# Interface edits in a nanobody against an Rrf2 family transcriptional regulator

The starting design was a 118-residue nanobody that sat against an Rrf2 family transcriptional regulator from Candidatus Gottesmanbacteria through its CDR2 and CDR3 loops and part of its framework.

Target sequence: MKISKKEDFSLIFMSILAKEYSDKYIPLSYVAERANFSVLFLKHIASALLKKGLVESKEGIGGGYRLSRKPKSISISEILEAITSNRISVPCEKSSCHVKKKECACHSLWDNLSSKMSSYLKAISLAEFVNQ

Starting design: QVQLQESGGGLVQAGGSLRLSCAASGYDIKRTASGWYRQAPGKEREFVAAIDKNGYKLYADSVKGRFTISRDNAKNTVYLQMNSLKPEDTAVYYCAAESSSKSGTIYWGQGTQVTVSS

Co-folded model of the target and the binder:
Amino acid sequence: MKISKKEDFSLIFMSILAKEYSDKYIPLSYVAERANFSVLFLKHIASALLKKGLVESKEGIGGGYRLSRKPKSISISEILEAITSNRISVPCEKSSCHVKKKECACHSLWDNLSSKMSSYLKAISLAEFVNQ
Amino acid sequence: QVQLQESGGGLVQAGGSLRLSCAASGYDIKRTASGWYRQAPGKEREFVAAIDKNGYKLYADSVKGRFTISRDNAKNTVYLQMNSLKPEDTAVYYCAAESSSKSGTIYWGQGTQVTVSS
Repeated sequence: MKISKKEDFSLIFMSILAKEYSDKYIPLSYVAERANFSVLFLKHIASALLKKGLVESKEGIGGGYRLSRKPKSISISEILEAITSNRISVPCEKSSCHVKKKECACHSLWDNLSSKMSSYLKAISLAEFVNQ
Repeated sequence: QVQLQESGGGLVQAGGSLRLSCAASGYDIKRTASGWYRQAPGKEREFVAAIDKNGYKLYADSVKGRFTISRDNAKNTVYLQMNSLKPEDTAVYYCAAESSSKSGTIYWGQGTQVTVSS
């Protein structure tokens, strides 16, 4: 399993907003310069985070994005779920398994692993993440 | 001046394919990010795909696996190959490019209509 560039960009974007957490809005150009990312990519990521209520936006002069909640109240799991609609999944769920589900010896193991990974990511706040 | 000219839109049956082209002038597509957005009637403009200066490609979830973004640096042109088209892909498709000299500035083309009939 591999973290995508989209997920990586999303974590970096949210981390910058967390480090700049205040009543001020942060323009995407500031984020793009700090992270050396394309504004075109960030615009897409920001839209996804806005739709999920993780960030707020303001148009015009002094506009941009800011976190909707304190960094300690936002989990890494929330950020990753905002960027993809899929939960962390096991190979048997994503692909055709040549063994029937009830006959697959690995199904229970992979379900348990998926659950543990989800729980781990839910336990990490954005505040804890940016302090590492 | 920076100009983006889209072409390749049209009417196609569901399951069909189209290839959009965006010819750029006034800047070098190799040096910046380029991409595609689309807007269906009554909806906000939404991201489709982008390619950055390093060749990294990003797709919206709704098109991943069906659409492929590419570029030809010699022709200064960005492409969007659209396969397995669905009626919900019906929209005006806009080419977008990020300014290499003004951070935060995005240049837009005029748009090309894509219509997918069932």

Numbering is sequential along each chain and follows no antibody scheme. Binder Ala50, Asp52, Tyr56 and Leu58 gathered around target Phe41, while binder Glu98 and Ile106 covered target Ser38, Val39, Leu40 and Lys43. In the framework, Phe47 rested on target His44 and Asp61 formed a salt bridge with target Lys6.

All structures and changes in binding were predicted computationally, and none was checked by measurement. Each variant was compared with the parent sequence, the best design up to that point.

## Alanine 50 to tryptophan, tyrosine 56 to phenylalanine

This variant greatly underperformed the starting design in silico and yielded no reliable pose. Tryptophan may have crowded target Phe41, while phenylalanine lacked the hydroxyl with which binder Tyr56 could hydrogen-bond to the target backbone at Lys5 and Lys6.

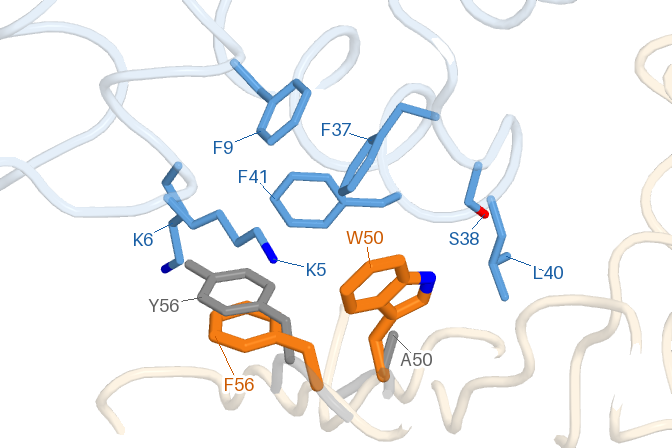
Alanine 50 to tryptophan and tyrosine 56 to phenylalanine, with old side chains gray, new ones orange, and target residues including Lys5, Lys6 and Phe41 blue. Only one of the repeated predictions is pictured each time, with dashes for its possible hydrogen bonds; the discussion ignores those that don't recur across predictions.

## Glutamate 98 to aspartate, serine 103 to lysine

Together these edits outperformed the parent sequence in silico and were carried forward. Binder Asp98 kept the hydrogen bonds to target Ser38 and the Val39 backbone, and packed against target Leu40. Binder Lys103 remained peripheral, Ile106 gained target Val39, and the Asp61 salt bridge was lost. The shorter acid may have fitted more neatly, but neither edit was tested alone.

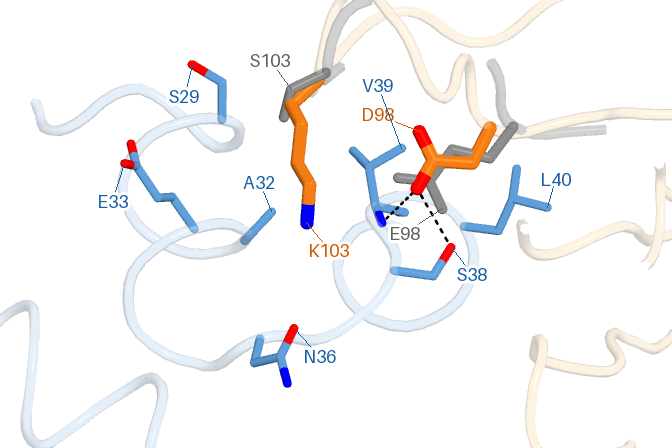
Glutamate 98 to aspartate and serine 103 to lysine, with target Ser29, Asn36, Ser38, Val39 and Leu40.

## Alanine 50 to valine, isoleucine 106 to leucine

The pair underperformed by a wide margin in silico. Binder Ala50 had touched target Phe41, and Ile106 had covered target Val39, Leu40 and Lys43. Both edits preserved hydrophobic character, and without a dependable pose the loss remained unexplained.

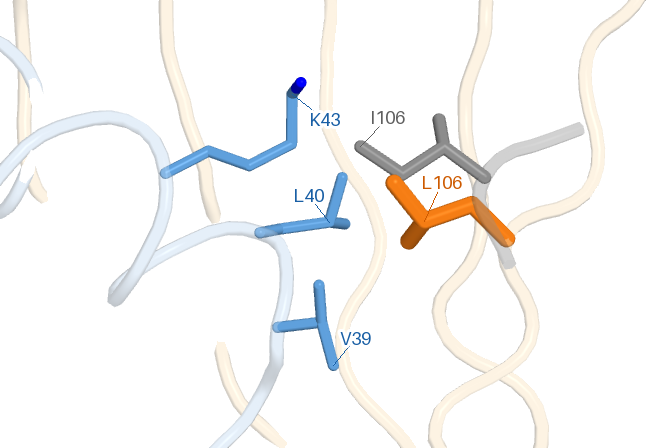
Isoleucine 106 to leucine beside target Val39, Leu40 and Lys43.

## Tyrosine 56 to asparagine, glycine 104 to aspartate

In silico, this variant underperformed the parent sequence. Binder Asn56 still reached target Lys5 but gave up the ring's contact with target Phe41, and Asp104 settled against target Ser29. Binder Tyr37 also lost a hydrogen bond to the target Leu40 backbone and contact with Lys43. Either edit could have been responsible.

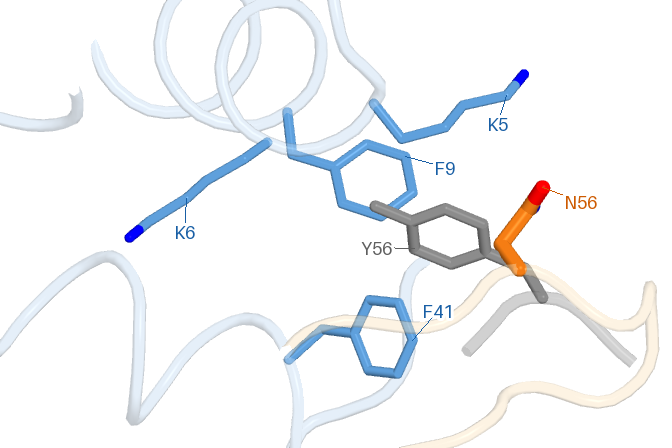
Tyrosine 56 to asparagine near target Lys5, Lys6, Phe9 and Phe41.

## Alanine 33 to glycine, serine 34 to isoleucine

These CDR1 edits roughly matched the parent sequence in silico and were not kept. Both positions only grazed target Leu40 before and after. Gains elsewhere, including a hydrogen bond from binder Lys53 to target Asn36, may have offset packing lost by binder Tyr37 and Asp98.

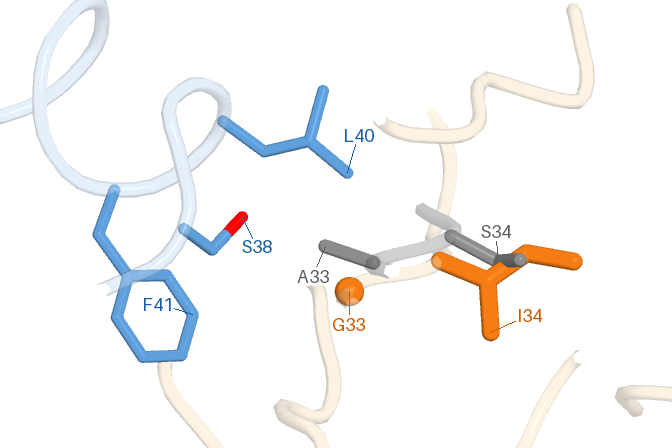
Alanine 33 to glycine and serine 34 to isoleucine, with target Ser38, Leu40 and Phe41.

## Serine 34 to glutamine, glycine 104 to leucine

The variant carrying both edits underperformed in silico. Binder Gln34 stayed at the fringe of target Leu40. Leu104 added packing against target Ser29 and Ala32, but binder Tyr37 lost target Lys43, suggesting that the new bulk came at a cost elsewhere.

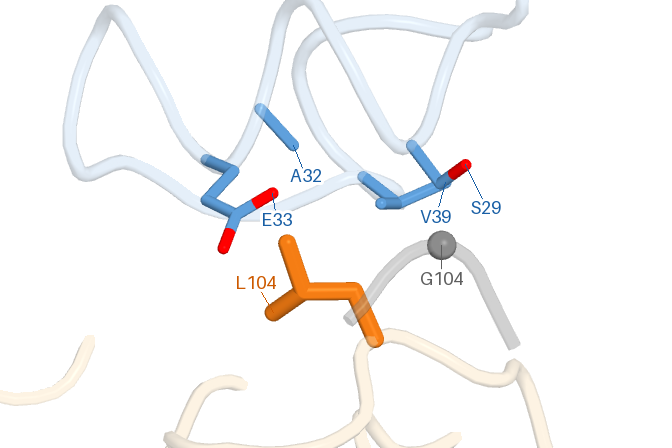
Glycine 104 to leucine near target Ser29 and Ala32, with the old binder laid onto the new pose.

## Alanine 50 to valine

On its own, this edit underperformed the parent sequence in silico. Valine kept alanine's contact with target Phe41 and added target Leu40, but binder Leu58 lost target His44. With these neighbors, the branched side chain may have disturbed the surrounding packing.

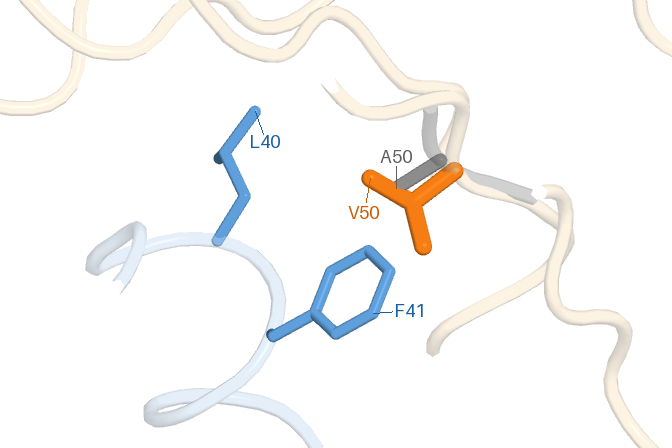
Alanine 50 to valine beside target Leu40 and Phe41.

## Alanine 96 to methionine, aspartate 98 to threonine

This combination underperformed severely in silico and could not be placed reliably on the target. Threonine removed the carboxylate that had hydrogen-bonded to target Ser38 and the Val39 backbone, while methionine added bulk near target Leu40. Either could have disrupted the fit.

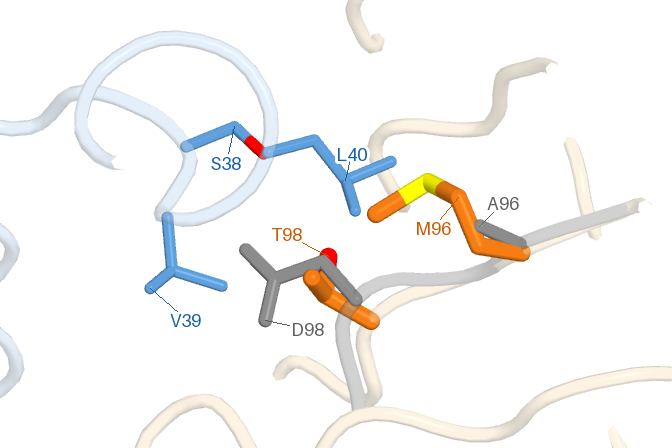
Alanine 96 to methionine and aspartate 98 to threonine, laid onto the earlier pose beside target Ser38, Val39 and Leu40.

## Serine 34 to valine, alanine 97 to phenylalanine

These edits performed about as well as the parent sequence in silico and were not retained. Binder Val34 brushed target Leu40 as serine had, and Phe97 made no lasting target contact, so the extra hydrophobic surface apparently went unused.

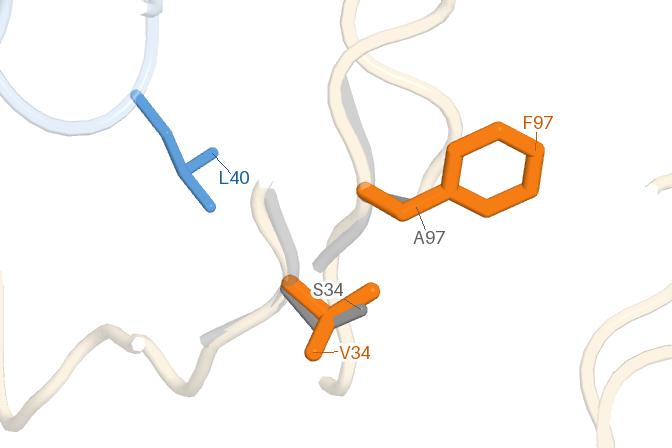
Serine 34 to valine and alanine 97 to phenylalanine, with target Leu40.

## Glycine 35 to asparagine, glycine 104 to aspartate

With both glycines replaced, the design greatly underperformed in silico, and no trustworthy pose emerged. Binder Gly35 had lain near target Leu40, and Gly104 near target Ser29 and Val39. Their small size or backbone freedom may have mattered more than these faint contacts implied.

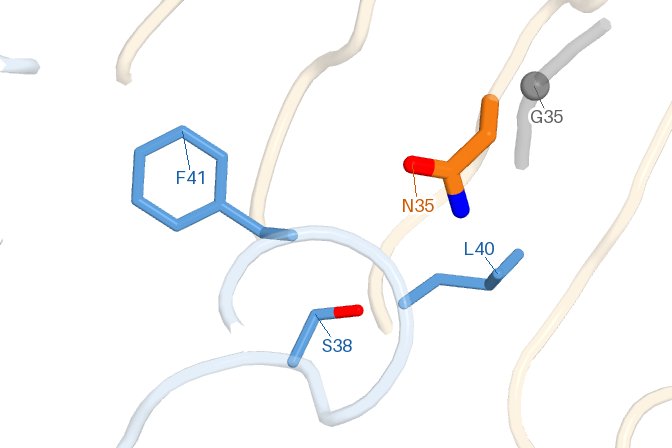
Glycine 35 to asparagine near target Ser38, Leu40 and Phe41.

## Aspartate 52 to glutamate, isoleucine 106 to leucine

This variant outperformed the parent sequence in silico and replaced it. Where binder Asp52 had rested on target Phe41, Glu52 lay against target Phe37 and Ser38 and hydrogen-bonded to the serine's side chain and backbone. The extra methylene plausibly brought the acid within reach of polar partners.

Binder Leu106 kept isoleucine's contacts. Target Phe41 exchanged binder Ala50 and Tyr56 for Phe47, and Tyr56 met target Phe37. Binder Tyr37 lost target Lys43 but gained a hydrogen bond to the target His44 backbone.

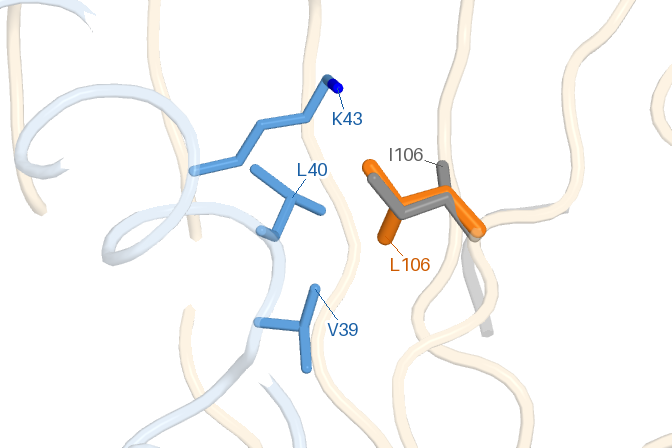
Isoleucine 106 to leucine, with target Val39, Leu40 and Lys43.

## Glycine 104 to glutamate

This single edit underperformed in silico. Binder Glu104 found no stable partner, while binder Tyr37 lost its bond to target His44 and Asp98 its packing against target Val39. A side chain here probably unsettled CDR3 and the nearby interface.

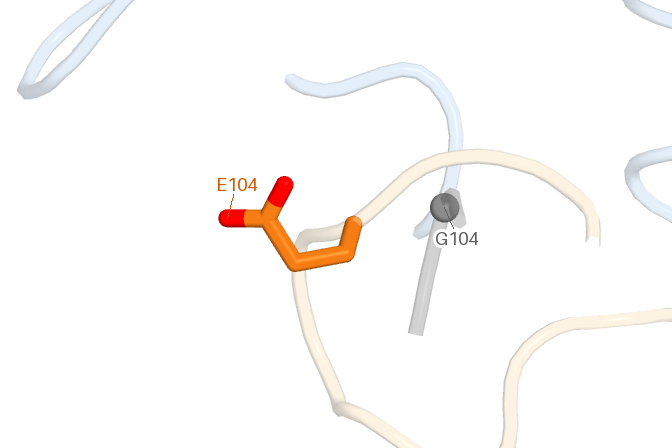
Glycine 104 to glutamate, with the old binder laid onto the new pose and no target residue close enough to draw.

## Glutamate 52 to aspartate, tyrosine 56 to asparagine

Shortening both side chains gave a variant that underperformed in silico. Binder Asp52 gave up the hydrogen bonds to target Ser38 and returned to Phe41, while Asn56 kept target Lys5 but lost Phe37. The pose shifted, and binder Tyr37 lost its bonds to the target backbone. Packing regained by binder Ala50 and Leu58 apparently did not compensate.

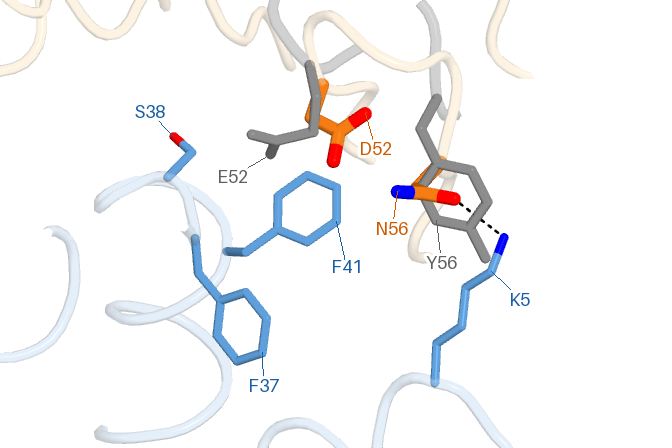
Glutamate 52 to aspartate and tyrosine 56 to asparagine, with target Lys5, Phe37, Ser38 and Phe41.

## Serine 100 to arginine

The arginine variant was about level with the parent sequence in silico and was not adopted. Neither side chain engaged the target consistently, and a new hydrogen bond from the binder Lys102 backbone to target Ser29 brought no evident benefit.

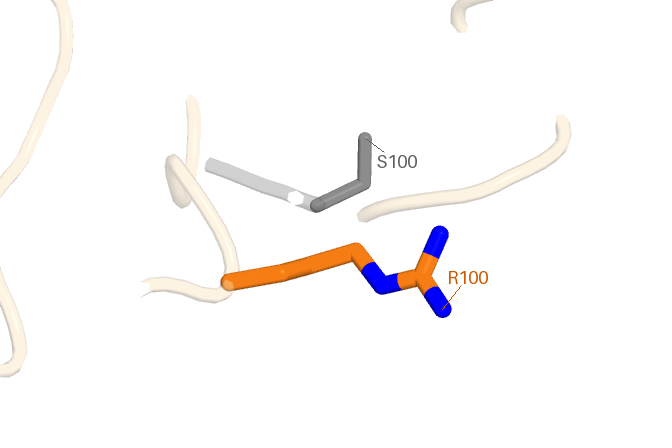
Serine 100 to arginine, with no target residue near enough to show.

## Alanine 50 to valine, leucine 58 to valine

The double valine variant outperformed in silico and became the parent sequence. Binder Val50 packed against target Leu40 and Phe41, where alanine had only skimmed Leu40. Val58 retained target Phe37 and Phe41 but lost Lys5.

Val50 had underperformed earlier, so its value seemed to depend on context. The smaller residue at binder position 58 may have made room, although Glu52 and Leu106 had also arrived in the meantime.

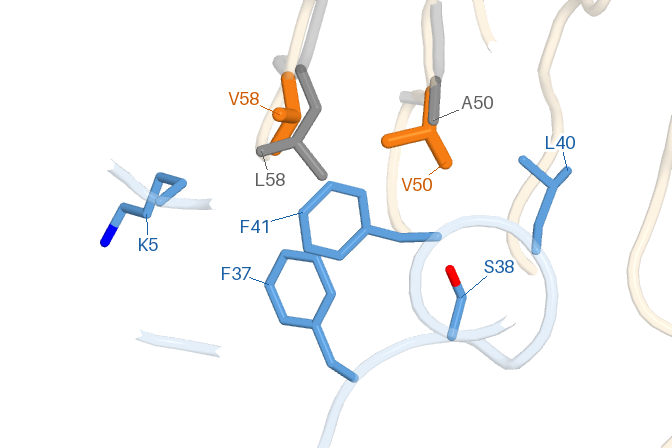
Alanine 50 to valine and leucine 58 to valine, with target Lys5, Phe37, Leu40 and Phe41.

## Serine 99 to asparagine

This edit outperformed the parent sequence in silico and was kept. Neither residue had a persistent target contact, so the contacts did not explain the gain. An effect on CDR3 shape was one possibility.

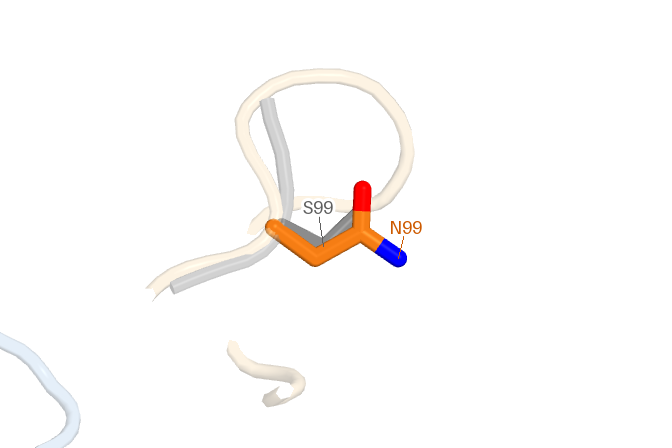
Serine 99 to asparagine, with no target residue within drawing range.

## Serine 34 to aspartate, glycine 104 to lysine

In silico, the charged pair underperformed by a large margin. Binder Asp34 remained at the edge of target Leu40, and Lys104 packed against target Val39, but binder Asp98 lost a hydrogen bond to the target Leu40 backbone. Charge beside this hydrophobic patch and loss of the glycine may both have contributed.

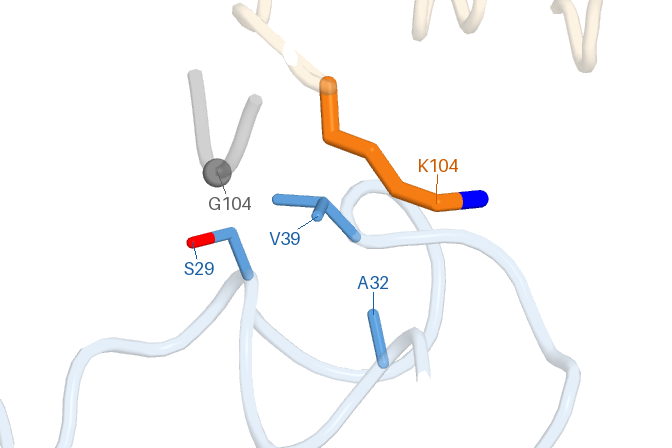
Glycine 104 to lysine near target Ser29, Ala32 and Val39, with the old binder laid onto the new pose.

## The final design and what the target favored

The best design was the serine 99 to asparagine variant, which far outperformed the start in silico and had a confidently predicted interface. It also carried Val50, Glu52, Val58, Asp98, Lys103 and Leu106.

Final design: QVQLQESGGGLVQAGGSLRLSCAASGYDIKRTASGWYRQAPGKEREFVAVIEKNGYKVYADSVKGRFTISRDNAKNTVYLQMNSLKPEDTAVYYCAADNSSKKGTLYWGQGTQVTVSS

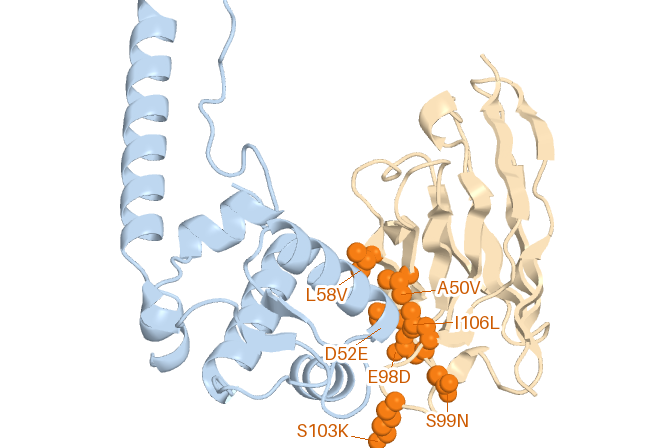
The whole final complex, with the target pale blue, the binder pale orange and side chains that differ from the start as orange spheres.

The predictions favored hydrophobic cover over the target helix at Val39, Leu40 and Phe41, supplied by binder Phe47, Val50, Val58, Ala96 and Leu106. Modest aliphatic side chains suited positions 50 and 58 when changed together. Binder Tyr56 lay against target Lys5 and Phe37, and every variant replacing it underperformed, though always alongside another edit.

They also favored acids of suitable length around target Ser38: glutamate at binder position 52 to bond with that serine, and aspartate at 98 to meet the target backbone at Val39 and Leu40. In the final framework, Tyr37 hydrogen-bonded to the target backbone at Leu40 and His44, and binder Glu44 formed a salt bridge with target Lys51. Asparagine was preferred at binder position 99 despite lacking a steady contact.

The predictions argued against replacing binder Gly104, whether with an acidic, basic or hydrophobic residue, even when that added contacts. Binder Trp50, Asn35, Asp34, Met96 and Thr98 also warranted caution, although each appeared only in a paired edit. Variants with larger hydrophobic residues at binder positions 34 and 97, or arginine at 100, offered no predicted advantage.